# Mutating an antibody against a cupin domain

The target is an (S)-ureidoglycine aminohydrolase cupin domain-containing protein from unclassified Spirochaetota.

Target sequence: MDRISVEKLNRGEREVKGIDTWDIWEKEPSEFDWSYVDEEHCYIIEGLARIETADGTVEIKKGDYVVFPVGLKCKWKVIKRIKKYFRFE

Starting antibody Fv: VH: QVQLVQSGAEVKKPGSSVKVSCEASGVSLLSYAYSWVRQAPGQGLEWMGGIILIFDTTNYAQKFQGRVTITADGLTSTVYMELSRLRSEDTAVYFCARRPVSPGGISSKNAIWGQGTMVTVSA VL: DIQMTQSPSSLSASVGDRVTITCRASQSISKYLNWYQQKPGKAPSLLIFSASSLQSGVPSRFSGSGSGTDFTLTISSLQPEDFATYYCQQGYDYRLTFGQGTKVEIK

A model of the two together, with the target as the first chain:
Amino acid sequence: MDRISVEKLNRGEREVKGIDTWDIWEKEPSEFDWSYVDEEHCYIIEGLARIETADGTVEIKKGDYVVFPVGLKCKWKVIKRIKKYFRFE
Amino acid sequence: QVQLVQSGAEVKKPGSSVKVSCEASGVSLLSYAYSWVRQAPGQGLEWMGGIILIFDTTNYAQKFQGRVTITADGLTSTVYMELSRLRSEDTAVYFCARRPVSPGGISSKNAIWGQGTMVTVSA
Amino acid sequence: DIQMTQSPSSLSASVGDRVTITCRASQSISKYLNWYQQKPGKAPSLLIFSASSLQSGVPSRFSGSGSGTDFTLTISSLQPEDFATYYCQQGYDYRLTFGQGTKVEIK
Repeated sequence: MDRISVEKLNRGEREVKGIDTWDIWEKEPSEFDWSYVDEEHCYIIEGLARIETADGTVEIKKGDYVVFPVGLKCKWKVIKRIKKYFRFE
Repeated sequence: QVQLVQSGAEVKKPGSSVKVSCEASGVSLLSYAYSWVRQAPGQGLEWMGGIILIFDTTNYAQKFQGRVTITADGLTSTVYMELSRLRSEDTAVYFCARRPVSPGGISSKNAIWGQGTMVTVSA
Repeated sequence: DIQMTQSPSSLSASVGDRVTITCRASQSISKYLNWYQQKPGKAPSLLIFSASSLQSGVPSRFSGSGSGTDFTLTISSLQPEDFATYYCQQGYDYRLTFGQGTKVEIK
């Protein structure tokens, strides 16, 4: 099982992926459990969250391109109102 | 570019049932909520019910409770809607649509729509 | 359940007219309101999402506004291809709840 991957994408890379055509999700500060049955790709537009996994905690924030692997079980902790583009692959 | 492809048009007699399919192209994915929406000639869009695949949870509009059944085959990424005890007023175009389900809720952006399936109910 | 009420149910207008359609939700849906255009025989086509964001490829004469319970779609200068039926649709929960529609007809 792969771990959460976090990287930065420049504008050209975002345009090639067509990220601005992806769906949008927003969430106020809150906590919730999640189990990924599909791989999620997302780009964080604003906000801050911490994702607790069996392998430790990953912080995600504005400008991050994040991949959540299939089979990941985690707890989302939204610290600042978060907004992201996302899709499942 | 995911497309939802629906089964073909049907002509049915009153009292019978119809089962319409909706298949998503590409890799079979479960993080979606599918809806069935119908439109009778000259009428508006009417939500009939839906299924949230990841939770295997169905909900039906009260008007259709007891007559509609929505099921899914996760292996083939196909969702079905069956409407029983058909009447002439069930003549409509039936659309499927889906929206992604992400952590903490369903997205705010648009659904992806199937092409529609005409069901005609006549004696 | 969230109910969506559109006004008006229909209107007649000429090419070049400014058209305004309103939509009211029975409870706050924040900014999670979409506007669709539908032409006969076609599936609905998204115009506006999240109350005011223009879908790619949609002409700038379309605009949306509002939040909470009251929302507006405006067509600043009606074109021949804009004669269609328009629906608001709440995106707050899993249901695809629509307003009853507004038919825009040629005068």

Numbering is sequential along each chain; antibody residues are marked VH or VL, and unmarked residues are the target's. The starting design lays CDR-H3 along Trp22 to Lys27 and against an aromatic patch including Trp34, Phe86 and Phe88. CDR-H1 meets Asp38, CDR-H2 rests on Trp34, and VL Lys31 pairs with Glu26.

Every structure, and every verdict on whether binding rises, falls or holds, is computed rather than measured. Each variant is compared with the best design so far, the template.

1. VH Tyr32→Met and VH Ser102→Met replace a tyrosine grazing Phe88 and a serine against Phe86. The variant shows a predicted gain in affinity and becomes the template. VH Met32 packs on Phe88, and VH Met102 on Trp25, Phe86 and Phe88. Flexible, nonpolar methionine probably suits these rings, though the two mutations share the credit.

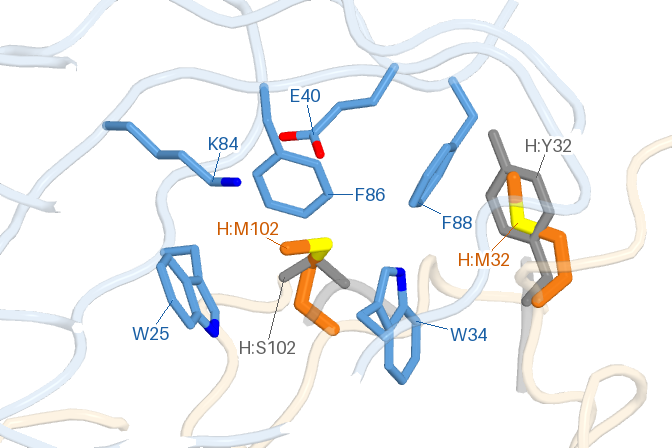
VH Tyr32→Met and Ser102→Met near Trp25, Phe86 and Phe88, with old side chains gray, new ones orange and target residues blue. Only one of the repeated predictions is pictured each time, with dashes for its possible hydrogen bonds; the text goes by what most predictions agree on, which may be fewer bonds.

2. VH Ser107→Val and VH Lys109→Arg change residues that hydrogen-bond to the target backbone, at Ile24 and at Asp20 and Thr21 respectively. Predicted affinity improves, and both are carried forward. The valine packs on Phe86, while the arginine keeps the Asp20 bond and rests on Thr21. The new packing may explain the gain.

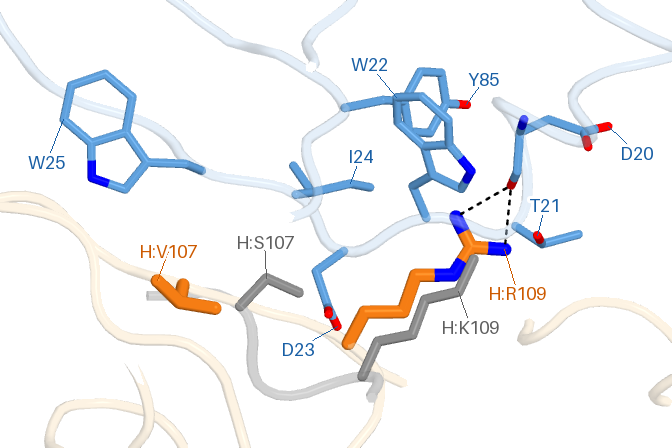
VH Ser107→Val and Lys109→Arg beside Asp20 to Trp25.

3. VH Gly105→Tyr and VH Ser108→Tyr replace a glycine skimming Trp25 to Lys27 and a serine backbone-bonded to Ile24. This variant is predicted to stick worse than the template. Neither tyrosine gains a firm hold, and backbone bonds to Ile24, Glu26 and Lys27 vanish, suggesting the loop cannot accommodate both rings.

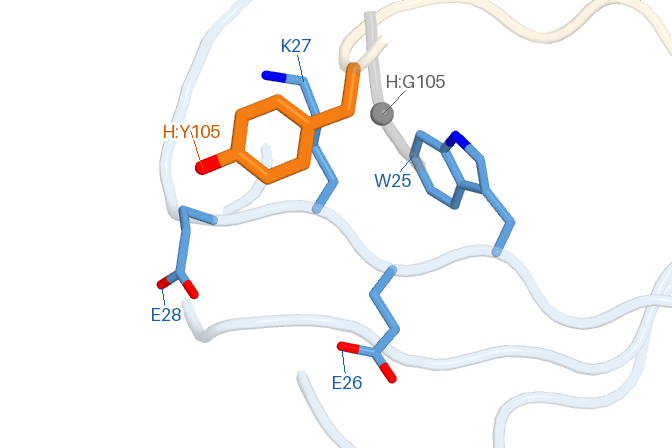
VH Gly105→Tyr beside Trp25 to Glu28.

4. VH Ser31→Arg alters a residue that hydrogen-bonds to Asp38 and touches Phe88; VH Phe55→Tyr alters a ring on Trp34. The computed verdict is strongly unfavorable. The arginine reaches Trp34 and Ser35 but loses the side-chain bond to Asp38. VH Tyr55 and Ile54 both leave Trp34, perhaps crowded out.

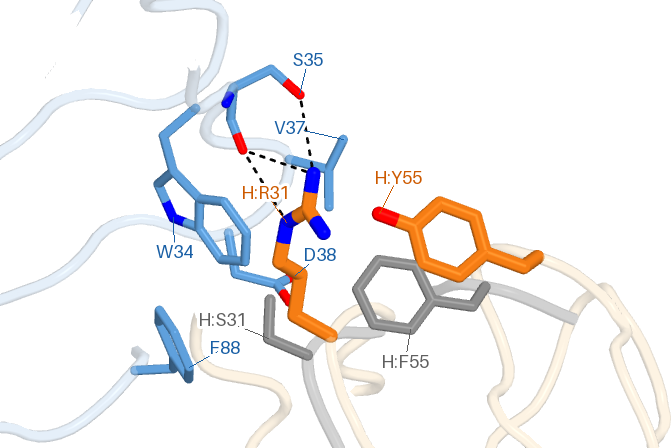
VH Ser31→Arg and Phe55→Tyr around Trp34, Ser35 and Asp38.

5. VH Val27→Ile and VH Leu30→Met change a valine barely reaching Glu89 and a leucine packed on Val37 and backbone-bonded to Asp38. Predicted binding is about the same, so the template stays. Packing on Glu89 appears and packing on Val37 disappears, possibly an even trade.

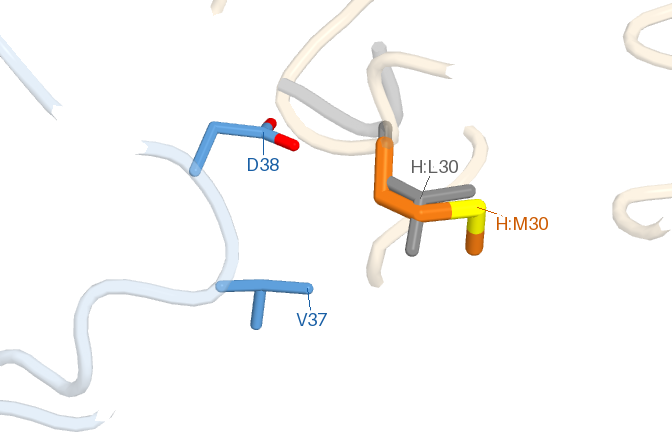
VH Leu30→Met near Val37 and Asp38.

6. VH Leu30→Tyr and VH Phe55→Leu replace side chains resting on Val37 and Trp34. The variant shows predicted parity with the template, which is retained. Both packing contacts go, but the Asp38 backbone bond survives. VH Met102 moves from Phe86 toward Phe32 and Trp34, which may compensate.

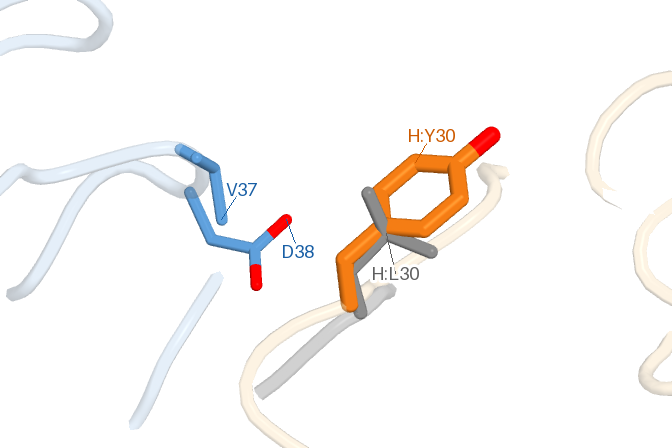
VH Leu30→Tyr near Val37 and Asp38.

7. VH Ser28→Leu and VH Met32→Val change a serine brushing Asp38 and the methionine on Phe88. Modelled affinity is conserved, leaving the template unchanged. The leucine stays peripheral and the valine falls short of Phe88, hinting that VH Met102 mattered more in the first variant.

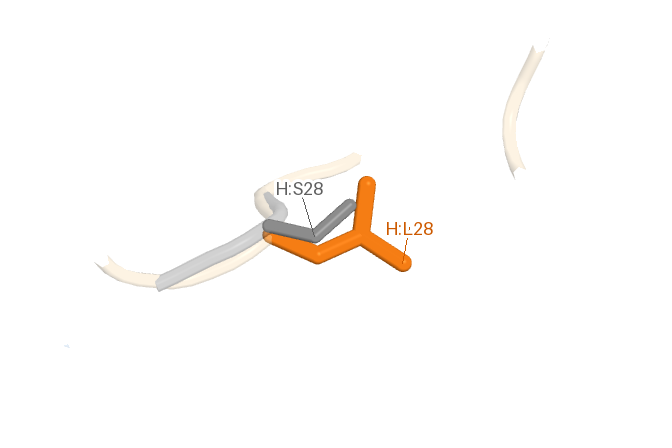
VH Ser28→Leu, with no target residue close enough to draw.

8. VH Ser31→Asp and VH Pro103→Val replace the Asp38 partner and a proline against Phe32 and Trp34. This variant is predicted to stick far worse. No reliable pose emerges, so new contacts are unknown. Repulsion from Asp38 and loss of proline's rigidity are both plausible causes.

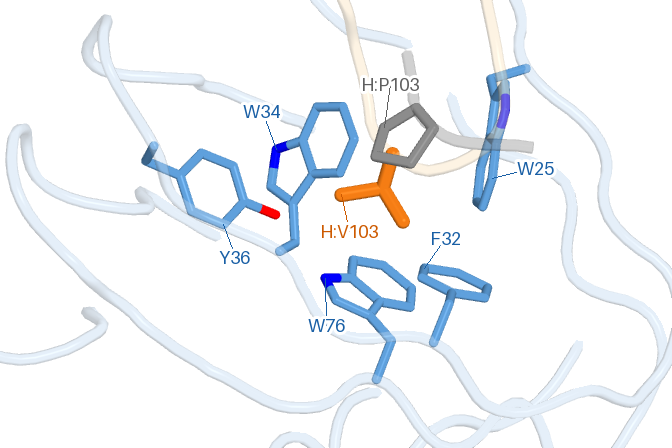
VH Pro103→Val with Trp25, Phe32, Trp34, Tyr36 and Trp76.

9. VH Ser108→Leu and VH Arg109→Trp change the residues bonded to the backbone of Ile24 and Asp20. The predicted verdict is strongly unfavorable. Both bonds disappear, the tryptophan only grazes Ile24, and packing elsewhere loosens. Bulky hydrophobes seem ill suited to this polar stretch.

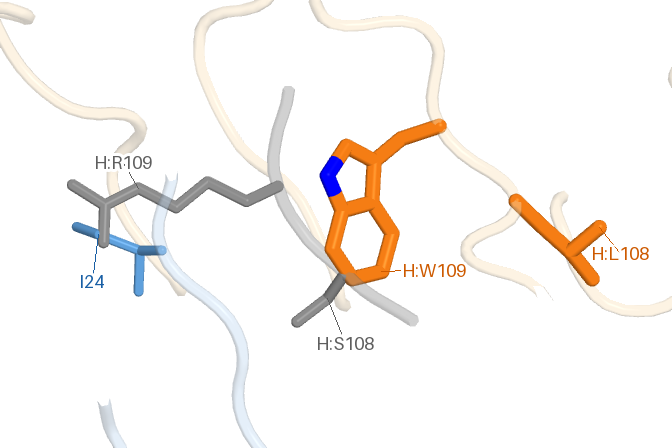
VH Ser108→Leu and Arg109→Trp near Ile24, with the old binder laid onto the new pose.

10. VH Leu30→Val and VH Arg109→Thr shorten residues touching Val37 and Asp38, and Asp20 and Thr21, respectively. They make predicted binding weaker. The valine preserves the leucine's contacts, but the threonine loses touch with the target and backbone bonds to Glu26 and Lys27 go. Lost reach at VH 109 is the likelier cause.

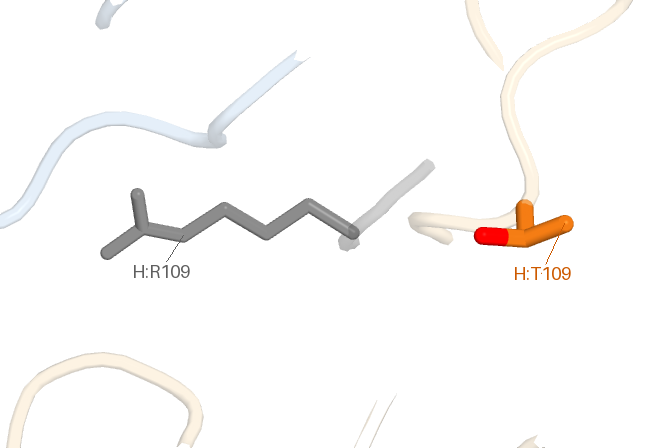
VH Arg109→Thr, with the old binder laid onto the new pose and no target residue close enough to draw.

11. VH Gly104→Asn and VH Gly105→Ser replace one glycine backbone-bonded to Lys27 and another skimming Trp25 to Lys27. The variant shows parity in predicted affinity, and the template stands. The asparagine packs on Lys27. New bonds to Asp23 and Thr21 may offset those lost at Ile24, Glu26 and Lys27.

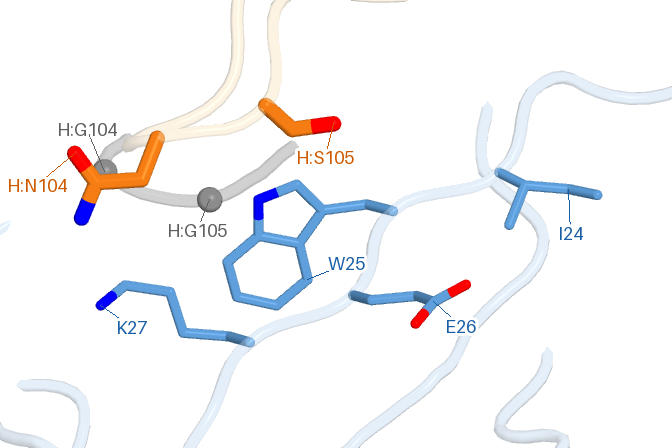
VH Gly104→Asn and Gly105→Ser beside Ile24 to Lys27.

12. VH Gly104→Gln and VH Asn110→Leu change that Lys27-bonded glycine and an asparagine just reaching Asp23. Predicted affinity is severely compromised. Neither newcomer engages firmly, and backbone bonds to Glu26 and Lys27 disappear. VH Arg109 gains a salt bridge to Asp23, apparently too little to offset a disturbed loop.

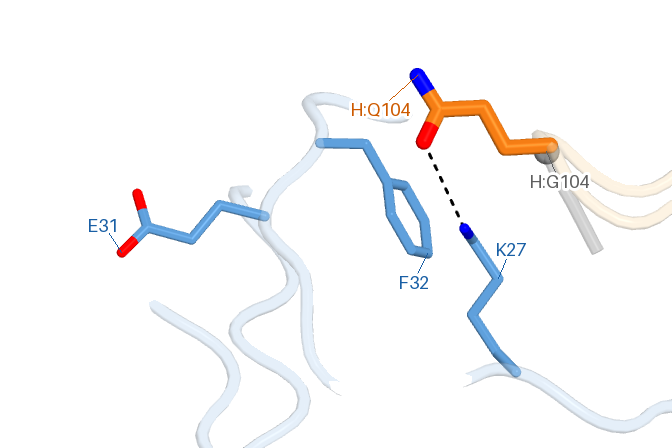
VH Gly104→Gln near Lys27, Glu31 and Phe32.

13. VH Gly104→Ser, at the Lys27 contact, comes with VL Phe49→Met, which removes a framework ring from Ile24. The variant is predicted to stick worse than the template. The serine keeps the Lys27 bond, but the methionine misses Ile24 and VH Arg109 releases Asp20. The ring may help brace this edge of the interface.

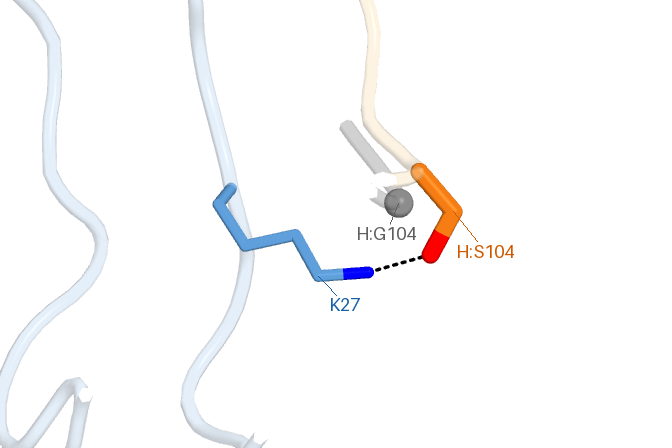
VH Gly104→Ser beside Lys27.

14. VH Ser31→Gln and VH Met102→Asp replace the Asp38 partner and the methionine against Trp25, Glu40, Phe86 and Phe88. The computed verdict is strongly unfavorable. The glutamine still bonds near Asp38, and the aspartate pairs with Lys84 but sits close to Glu40. Placing a charge among aromatic rings, beside another acid, probably costs more than the salt bridge returns.

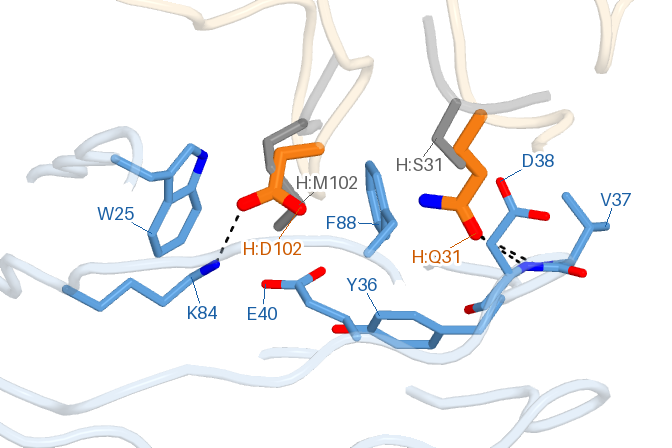
VH Ser31→Gln and Met102→Asp with Trp25, Asp38, Glu40, Lys84 and Phe88.

15. VH Gly105→Tyr, at the glycine skimming Trp25 to Lys27, is paired with VH Ala111→Ile, at a position with no steady target contact. They make predicted binding stronger, giving a new template. The tyrosine backbone bonds to Glu26, VH Val107 bonds to Ile24, and VH Ile106 packs on Phe86. The isoleucine stays off the target, so any benefit is presumably indirect. The result also points to VH Ser108→Tyr as the problem in variant 3.

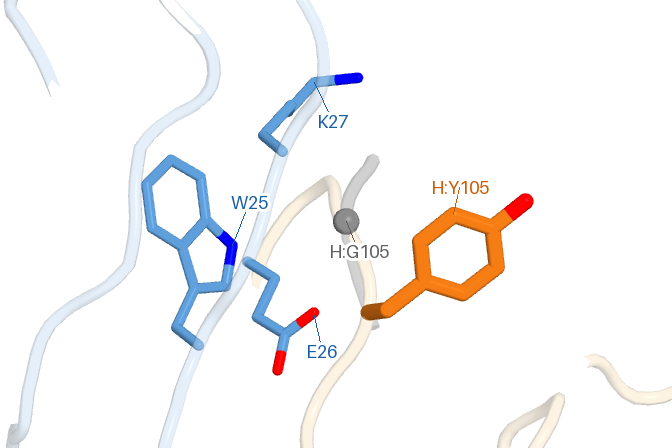
VH Gly105→Tyr beside Trp25, Glu26 and Lys27.

16. VH Gly104→Asp and VH Ser108→Asn change residues now only brushing Trp25 to Lys27 and Asp23, respectively. The variant shows a large predicted loss in affinity. The aspartate forms a salt bridge with Lys27, but the pose shifts and VH Leu29 leaves Asp38, Phe88 and Glu89. Altered loop geometry may have unseated CDR-H1.

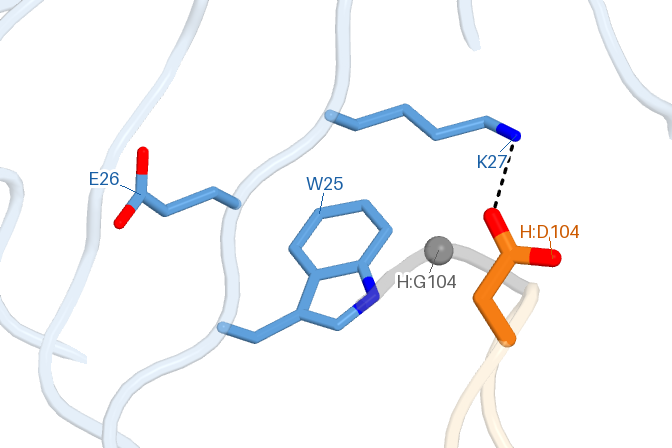
VH Gly104→Asp beside Trp25, Glu26 and Lys27.

The best design is variant 15, predicted to bind far better than the start, with a confidently modelled interface. It carries VH Tyr32→Met, Ser102→Met, Gly105→Tyr, Ser107→Val, Lys109→Arg and Ala111→Ile.

Final sequence: VH: QVQLVQSGAEVKKPGSSVKVSCEASGVSLLSMAYSWVRQAPGQGLEWMGGIILIFDTTNYAQKFQGRVTITADGLTSTVYMELSRLRSEDTAVYFCARRPVMPGYIVSRNIIWGQGTMVTVSA VL: DIQMTQSPSSLSASVGDRVTITCRASQSISKYLNWYQQKPGKAPSLLIFSASSLQSGVPSRFSGSGSGTDFTLTISSLQPEDFATYYCQQGYDYRLTFGQGTKVEIK

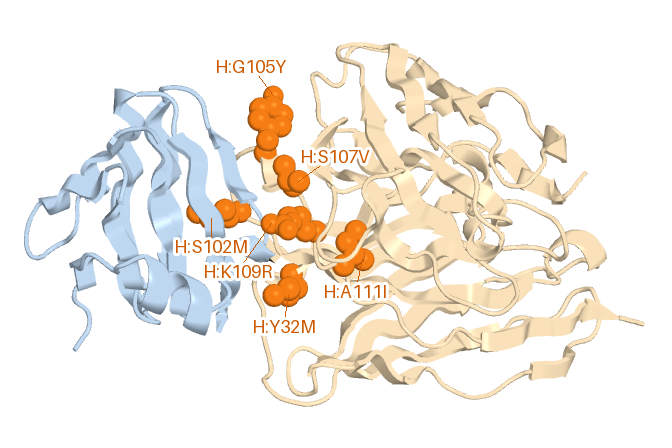
The final complex, with the target pale blue, the binder pale orange and side chains changed from the start as orange spheres.

For this target, the predictions favor nonpolar side chains on the aromatic patch: VH Met102 and Pro103 around Trp25, Phe32 and Trp34, and VH Leu29, Pro100 and Ile106 over Phe86 and Phe88. They also favor backbone pairing with Ile24 and Glu26 through VH Val107 and Tyr105, a long hydrogen-bond donor at VH 109 reaching Asp20, and VL Phe49 left in place. Small VH Ser31 suits Asp38, while VH 27, 28, 30 and 32 look more forgiving.

The predictions argue against replacing VH Ser31 or Ser108, shortening VH Arg109, or putting an acid at VH 102 or 104, although each was tried only alongside another mutation. No variant that gives VH Gly104 a side chain improves on its template, and a new salt bridge is not enough when packing or loop shape suffers.